# Side-chain replacements in a minibinder against a family I36 peptidase inhibitor

The binder covers two areas of its target, a family I36 peptidase inhibitor from Nocardiopsaceae. One is a patch of strands and loops where aromatic side chains lie among charged ones, and the other is the leucine- and alanine-rich N-terminal segment. All structures and effects described here come from computation, and none has been measured.

Target sequence: MATEASLARLLAIPVAALFLGSATAAPAAAADEQPCVFDGEYQTLPTGRSIAVERCPDWSPRPDGRIPVYESPHGGTAVGWLNETGPRANWYVCQVSGARQDLSGYWNTWWALTRSDTGAWGWVNEVYFRGGGNGEADGGLAGDCPRLE

Starting binder, 94 residues: SEKEEALQALQKLEEKAKTLTTKEQQDDFMKAIKRFIRIMLASGLYTKERKAILKEIRDELDEGIANAFDPDDDAMKLINEALAILRKIIEAAQ

The predicted pose of the binder on its target:
Amino acid sequence: MATEASLARLLAIPVAALFLGSATAAPAAAADEQPCVFDGEYQTLPTGRSIAVERCPDWSPRPDGRIPVYESPHGGTAVGWLNETGPRANWYVCQVSGARQDLSGYWNTWWALTRSDTGAWGWVNEVYFRGGGNGEADGGLAGDCPRLE
Amino acid sequence: SEKEEALQALQKLEEKAKTLTTKEQQDDFMKAIKRFIRIMLASGLYTKERKAILKEIRDELDEGIANAFDPDDDAMKLINEALAILRKIIEAAQ
Repeated sequence: MATEASLARLLAIPVAALFLGSATAAPAAAADEQPCVFDGEYQTLPTGRSIAVERCPDWSPRPDGRIPVYESPHGGTAVGWLNETGPRANWYVCQVSGARQDLSGYWNTWWALTRSDTGAWGWVNEVYFRGGGNGEADGGLAGDCPRLE
Repeated sequence: SEKEEALQALQKLEEKAKTLTTKEQQDDFMKAIKRFIRIMLASGLYTKERKAILKEIRDELDEGIANAFDPDDDAMKLINEALAILRKIIEAAQ
């Protein structure tokens, strides 16, 4: 019943009229610094399900320059690594709240799901992200993580 | 450029849309369009008026996901119309 109303609203948008003579776009990014970006990229979960991912600028001050991937958003055992960092080096699926991790005077409790260099899926603390402040989640990553099994 | 990157991302979404055969895939794809819209809303490429259209598309996709379209054709119709409007918005960007 509600699906007909949804389609009617979308189809009623007068797209052509809105593209005529519009003012230049105003910058919007400064108020919502959400560094993760979606560019149409998909990855395959261990279940075979295809899922959209976002590229999140990251960094590592560790001597090895790597980011540890943990089996749990509470830390514990690293299941693998992200061996490169940078504005588009790594992709992430979603985020959840978990244990606090500290790194070089920064900290975070948010964890993002990715796949490590070993092929194992796991969690990266968002203290390794190049955006936001301590304890802040990324504003764009989804909070509903898919099942891995 | 940012416009060229948006067109490339949209092209990937347009190709992905051709592979959707299940309700779960269609629902997941509508969520992916919403992620793309979030990026567009944060961008400086688009006017306030065009961002209002993006918000309406986002709201229509939210209703589509929540109401679980009974026929697959209705979900694909919403998906294809959303992608078409997104393309026009990006192509008109300066």

In the starting model, binder helices 1 and 2 meet the patch around target F38 and Y42, while helices 3 and 4 lie along the N-terminal segment. Each variant is compared with the parent sequence, meaning the best design up to that point.

## Helix 2 and the patch around target F38

Variant R38K shows a predicted loss in affinity. In the parent, this helix 2 arginine forms a salt bridge with target E54 and rests against target G140, hydrogen bonding to its backbone. The variant cannot be placed reliably on the target. Lysine keeps the charge, so the site probably also needs the reach and multiple hydrogen-bond donors of arginine.

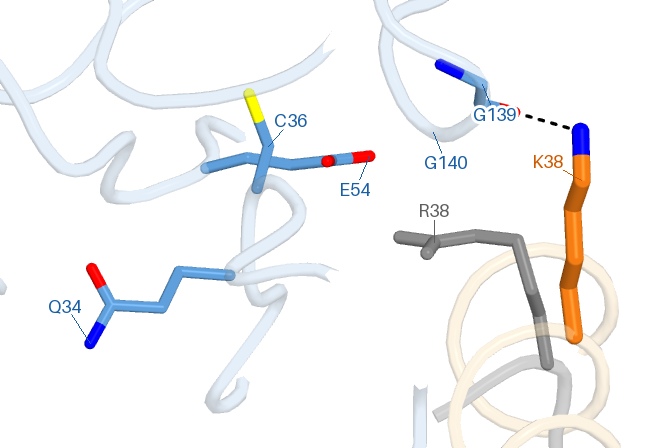
R38K near target E54 and G140, with the old side chain in gray, the new one in orange and target residues in blue. Only one of the repeated predictions is pictured each time, with dashes for its possible hydrogen bonds; only those that persist from model to model count as bonds in the text.

The predicted affinity of the R38L, L45R variant comes out far behind the parent's, and its position on the target is uncertain. Leucine can make neither polar bond of binder R38, while loop residue L45 only grazes target A25 in the parent. Losing the arginine is a plausible cause, though the two replacements are not separated.

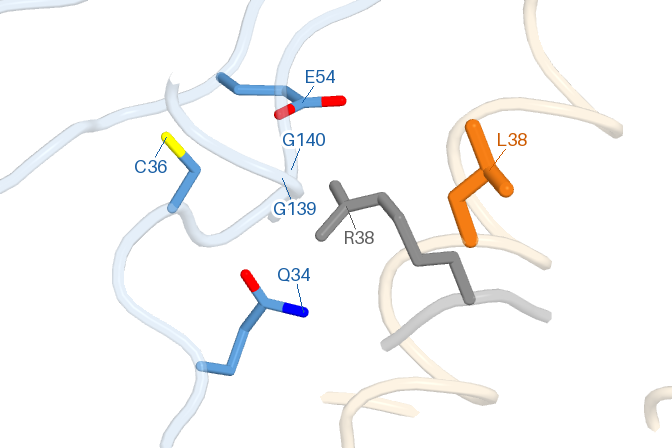
R38L beside target C36, E54 and G140.

Taken together, F29W and E81D appear to disfavor binding in the model. In the parent, F29 on helix 2 just reaches target Y42, and E81 on helix 4 lies against target L10 and L11. Tryptophan adds bulk and aspartate shortens the reach, but without a dependable structure neither can be singled out.

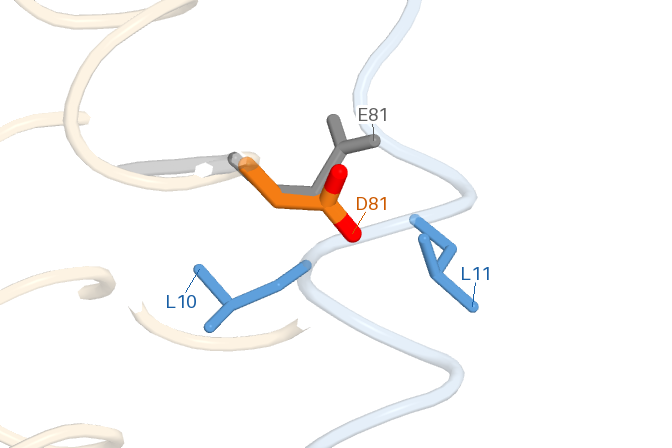
E81D with target L10 and L11.

With A32E applied, binding is expected to be greatly reduced. The parent's alanine on helix 2 sits against the ring of target F38, and the variant finds no well-defined fit. A larger, charged side chain is probably hard to accommodate there, since it would have to shed water against a nonpolar surface.

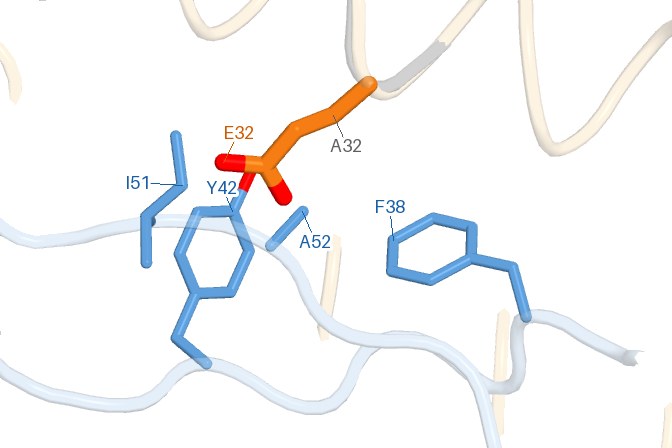
A32E superimposed on the parent's pose, with target F38, Y42, I51 and A52.

Variant D28W, L78I shows a large computed loss in affinity and no trustworthy binding mode. Tryptophan removes the helix 2 carboxylate that pairs with target R49. Isoleucine moves the branch point of a helix 4 side chain that contacts target L10. The first change is chemically more drastic, but either could contribute.

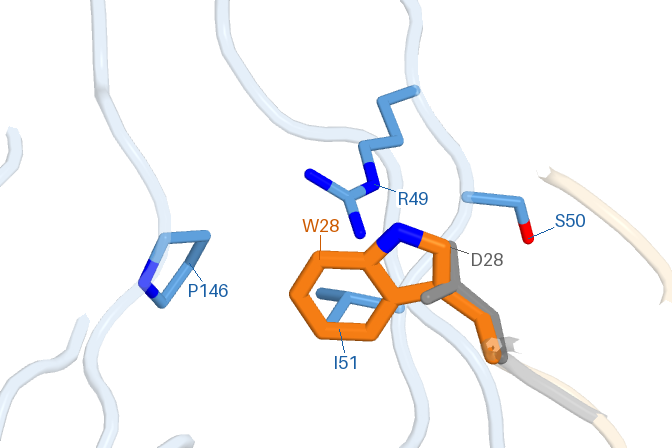
D28W overlaid on the parent's pose, near target R49, S50 and I51.

Set against the parent, the R35L, G44K variant comes out behind in predicted affinity, with its placement unresolved. Binder R35 on helix 2 lies across target F38 and A52 and hydrogen bonds to the A52 backbone, a bond that a leucine side chain cannot make. Binder G44, in a loop, only skims target residues A25 to A28. This pair alone does not show which replacement matters.

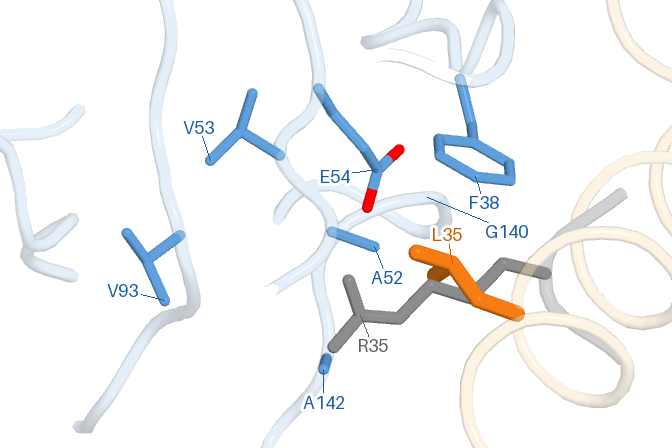
R35L among target F38, A52, E54 and V93.

## Helix 1 at target D39

As a pair, A9F and L78F are predicted to disfavor binding strongly. In the parent, A9 on helix 1 touches target D39, and L78 touches target L10. Both replacements put a rigid ring into an existing contact, so crowding is possible at either, but the modelled complex is too uncertain to tell.

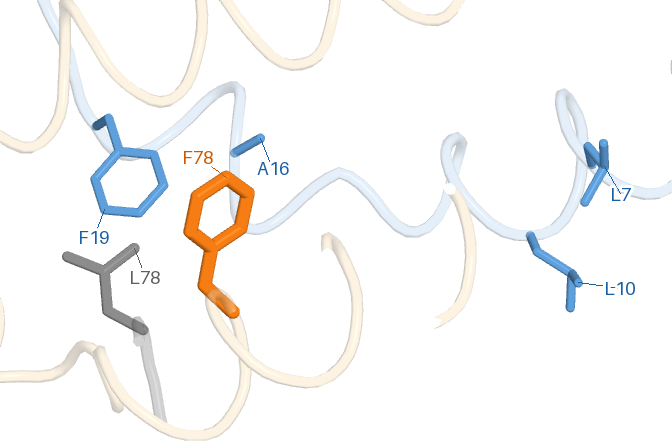
L78F with target L7, L10, A16 and F19.

With A9R alone, modelled binding is again greatly reduced. Arginine might seem a natural partner for target D39, yet no convincing complex forms. Both large side chains tried at binder position 9 occur in poor variants, which suggests that the close approach of helix 1 leaves room only for a small residue.

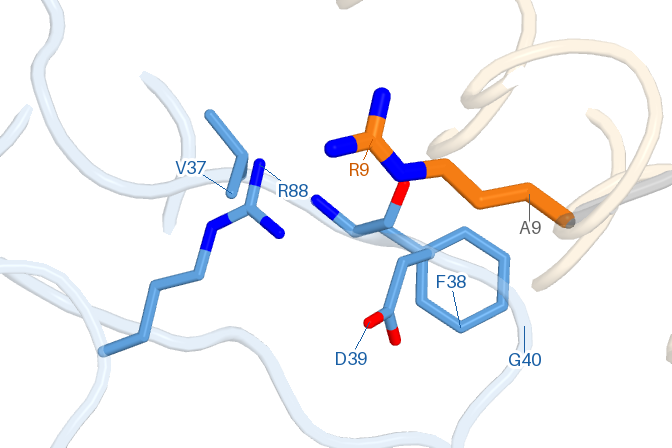
A9R placed on the parent's pose, near target F38, D39, G40 and R88.

## Contacts along the target's N-terminal segment

Variant E60F shows essentially no change in predicted affinity and is not kept. Like the glutamate, the new ring on helix 3 contacts target S6, R9 and L10, but the salt bridge to R9 is gone. Binder R50 gains a contact with target L18, while binder I57 loses one with target L10. Either the salt bridge matters little or the new packing offsets it.

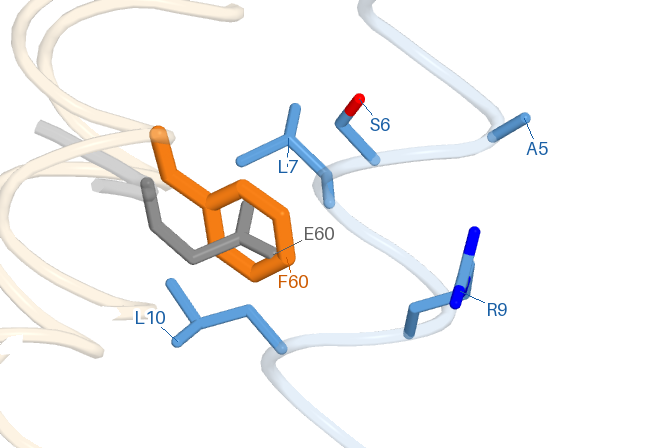
E60F against target S6, R9 and L10.

The computed affinity of the T47Y variant falls behind the parent's. This binder loop threonine makes only glancing contact with target residues S22 to A25, and the tyrosine variant has no reliable placement. The contacts do not explain the loss.

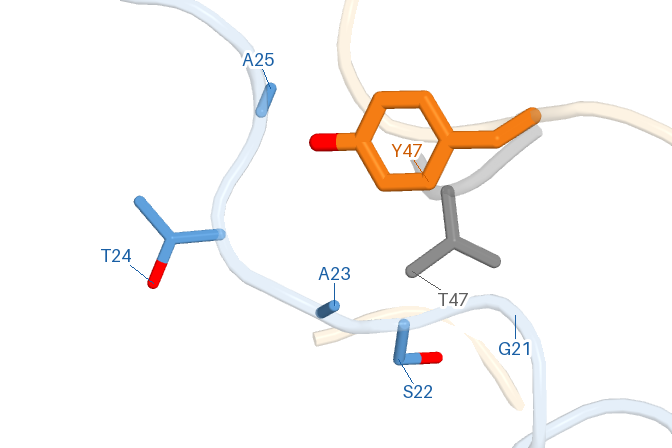
T47Y alongside target residues G21 to A25.

In combination, K16M and A42V appear strongly unfavorable for modelled binding, leaving the complex poorly defined. Binder K16 on helix 1 rests on target Y42 and hydrogen bonds to target S50. Methionine offers a similar length without the amino group for that bond. Valine adds a branched side chain, less suited to a helix, where binder A42 brushes target A28 and A29. Either could be responsible.

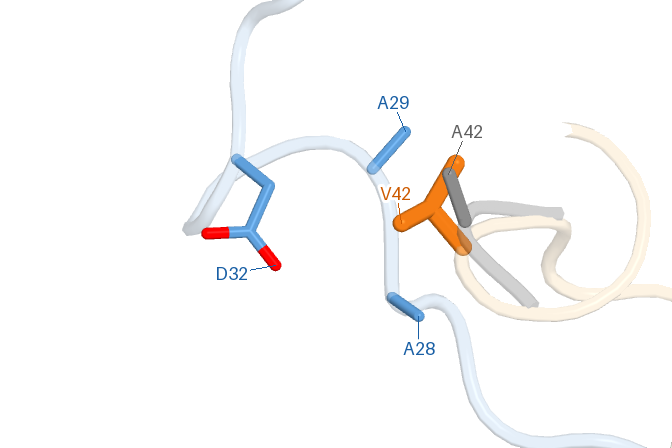
A42V superimposed on the parent's pose, with target A28, A29 and D32.

With G44K applied, binding is predicted to be enhanced, and this variant becomes the parent sequence. The glycine's faint contacts give way to a lysine with no steady partner on the target, and binder R35 loses its hydrogen bond to the target A52 backbone. Neither change accounts for the gain. The result does point to R35L as the likely liability in the earlier pair.

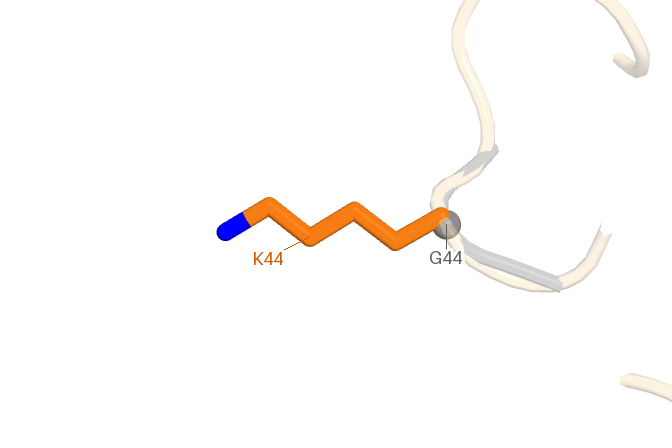
G44K, with the previous binder overlaid on the new pose and no target residue close enough to draw.

## Helices 1 and 2 across target F38 to R49

Variant K12R, I85K leaves predicted affinity about the same and is not carried forward. On helix 1, R12 keeps the lysine's contact with target G40 and adds a salt bridge and a backbone hydrogen bond with target D39. On helix 4, K85 gives up the isoleucine's packing against target L10. The binder also shifts on the target. The two effects may cancel, or both may be small.

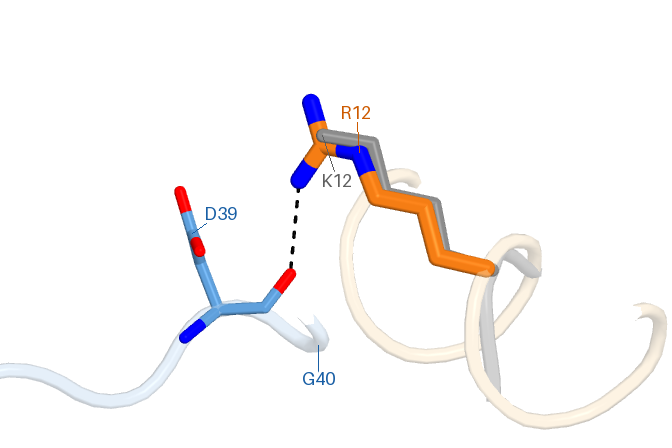
K12R with target D39 and G40.

The modelled affinity of the L13F, R35V variant comes out far behind, with no clear binding mode. In the current parent both positions touch target F38, and R35 also forms a salt bridge with target E54 and a hydrogen bond to the target V93 backbone. Valine can supply neither bond, and phenylalanine may crowd the target's ring.

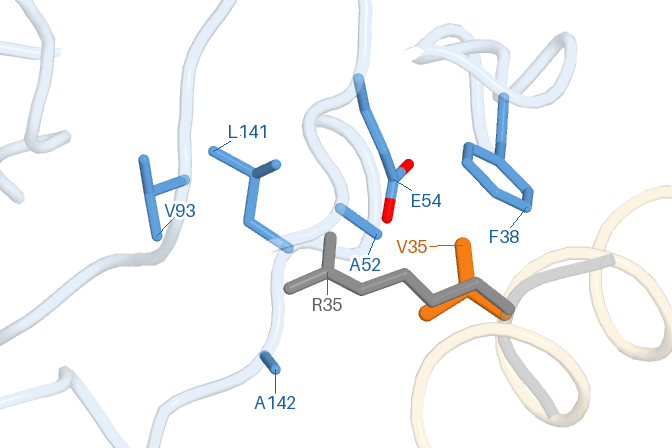
R35V placed on the parent's pose, near target F38, A52, E54 and V93.

Taken on its own, L13Y is predicted to disfavor binding strongly. The parent's helix 1 leucine fits against target F38, whereas the tyrosine variant cannot be positioned with confidence. Together with the variant carrying L13F, this suggests that the space suits an aliphatic side chain better than an aromatic ring.

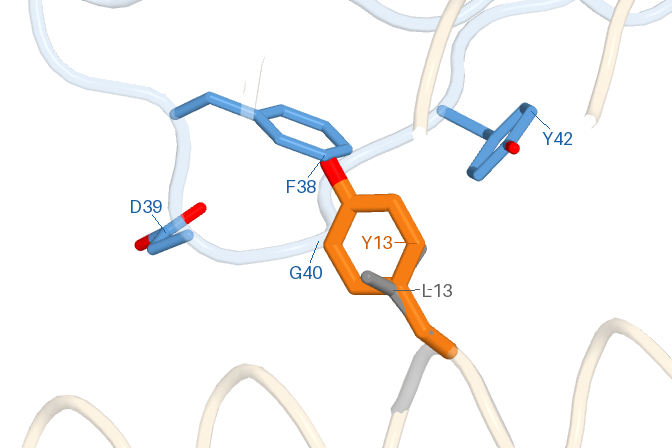
L13Y overlaid on the parent's pose, with target F38, D39, G40 and Y42.

With E24Q and F29H applied, binding is expected to be greatly enhanced, and both helix 2 replacements enter the parent sequence. Q24 still lies against target R49, though without the glutamate's salt bridge. H29 packs against target Y42 and hydrogen bonds to it, where phenylalanine hardly made contact. Binder A32 now also meets Y42, and binder K12 gains a salt bridge with target D39. A compact polar ring plausibly suits the tyrosine better than phenylalanine or the bulkier tryptophan, but no variant separates F29H from E24Q.

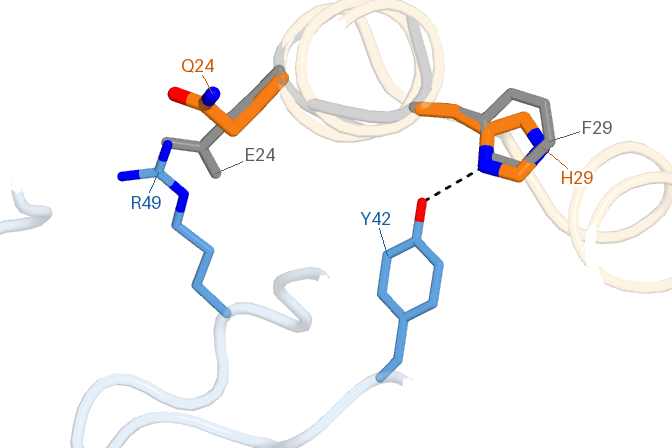
E24Q and F29H with target Y42 and R49, the previous binder overlaid on the new pose.

Variant F36L shows a predicted gain in affinity and is kept. Both side chains contact target F38 from helix 2, so leucine may simply fit the ring better, as it seems to at binder position 13. Along the target's N-terminal segment, R9 loses its packing with binder E60 and its salt bridge with binder E63, and T3 loses contact with binder D74.

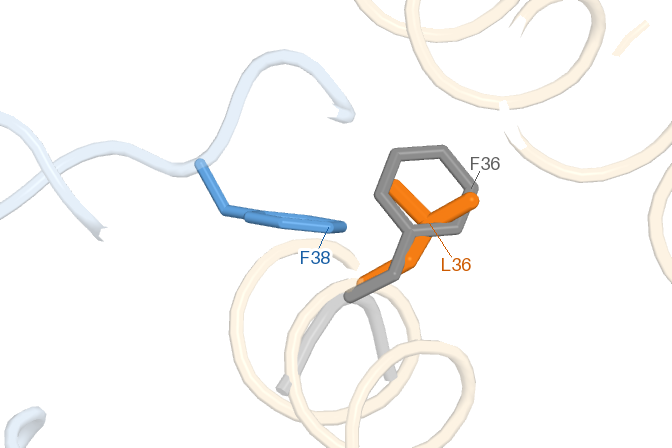
F36L against target F38.

## The interface as a whole

The best design carries E24Q, F29H, F36L and G44K, and its predicted binding is far better than that of the start. Its interface is modelled with confidence and consists of helices 1 and 2 on the strand-and-loop patch.

Final sequence: SEKEEALQALQKLEEKAKTLTTKQQQDDHMKAIKRLIRIMLASKLYTKERKAILKEIRDELDEGIANAFDPDDDAMKLINEALAILRKIIEAAQ

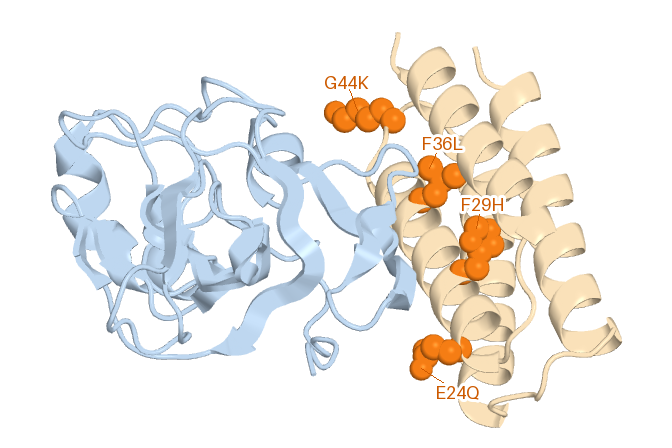
The final complex, with the target in pale blue, the binder in pale orange and side chains that differ from the start as orange spheres.

The predictions favor aliphatic side chains around target F38, supplied by binder L13, L36 and I39. Beside target Y42 they favor a small residue at binder position 32 and, probably, a compact hydrogen-bonding ring at 29, a choice tested only together with Q24. Binder position 9, against target D39, is best kept small.

Around this center, the favored design has arginines at 35 and 38, each pairing with target E54 and hydrogen bonding to the target backbone. Binder E5, D28 and K31 complement target R88, R49 and D144, respectively, and binder K12 and K16 hydrogen bond to target D39 and S50. Lysine is preferred to glycine at binder position 44, for reasons the contacts do not reveal.

The predictions argue against aromatic rings at binder positions 13 and 36, large or charged side chains at 9 and 32, and replacing either arginine, even with lysine in the case of R38.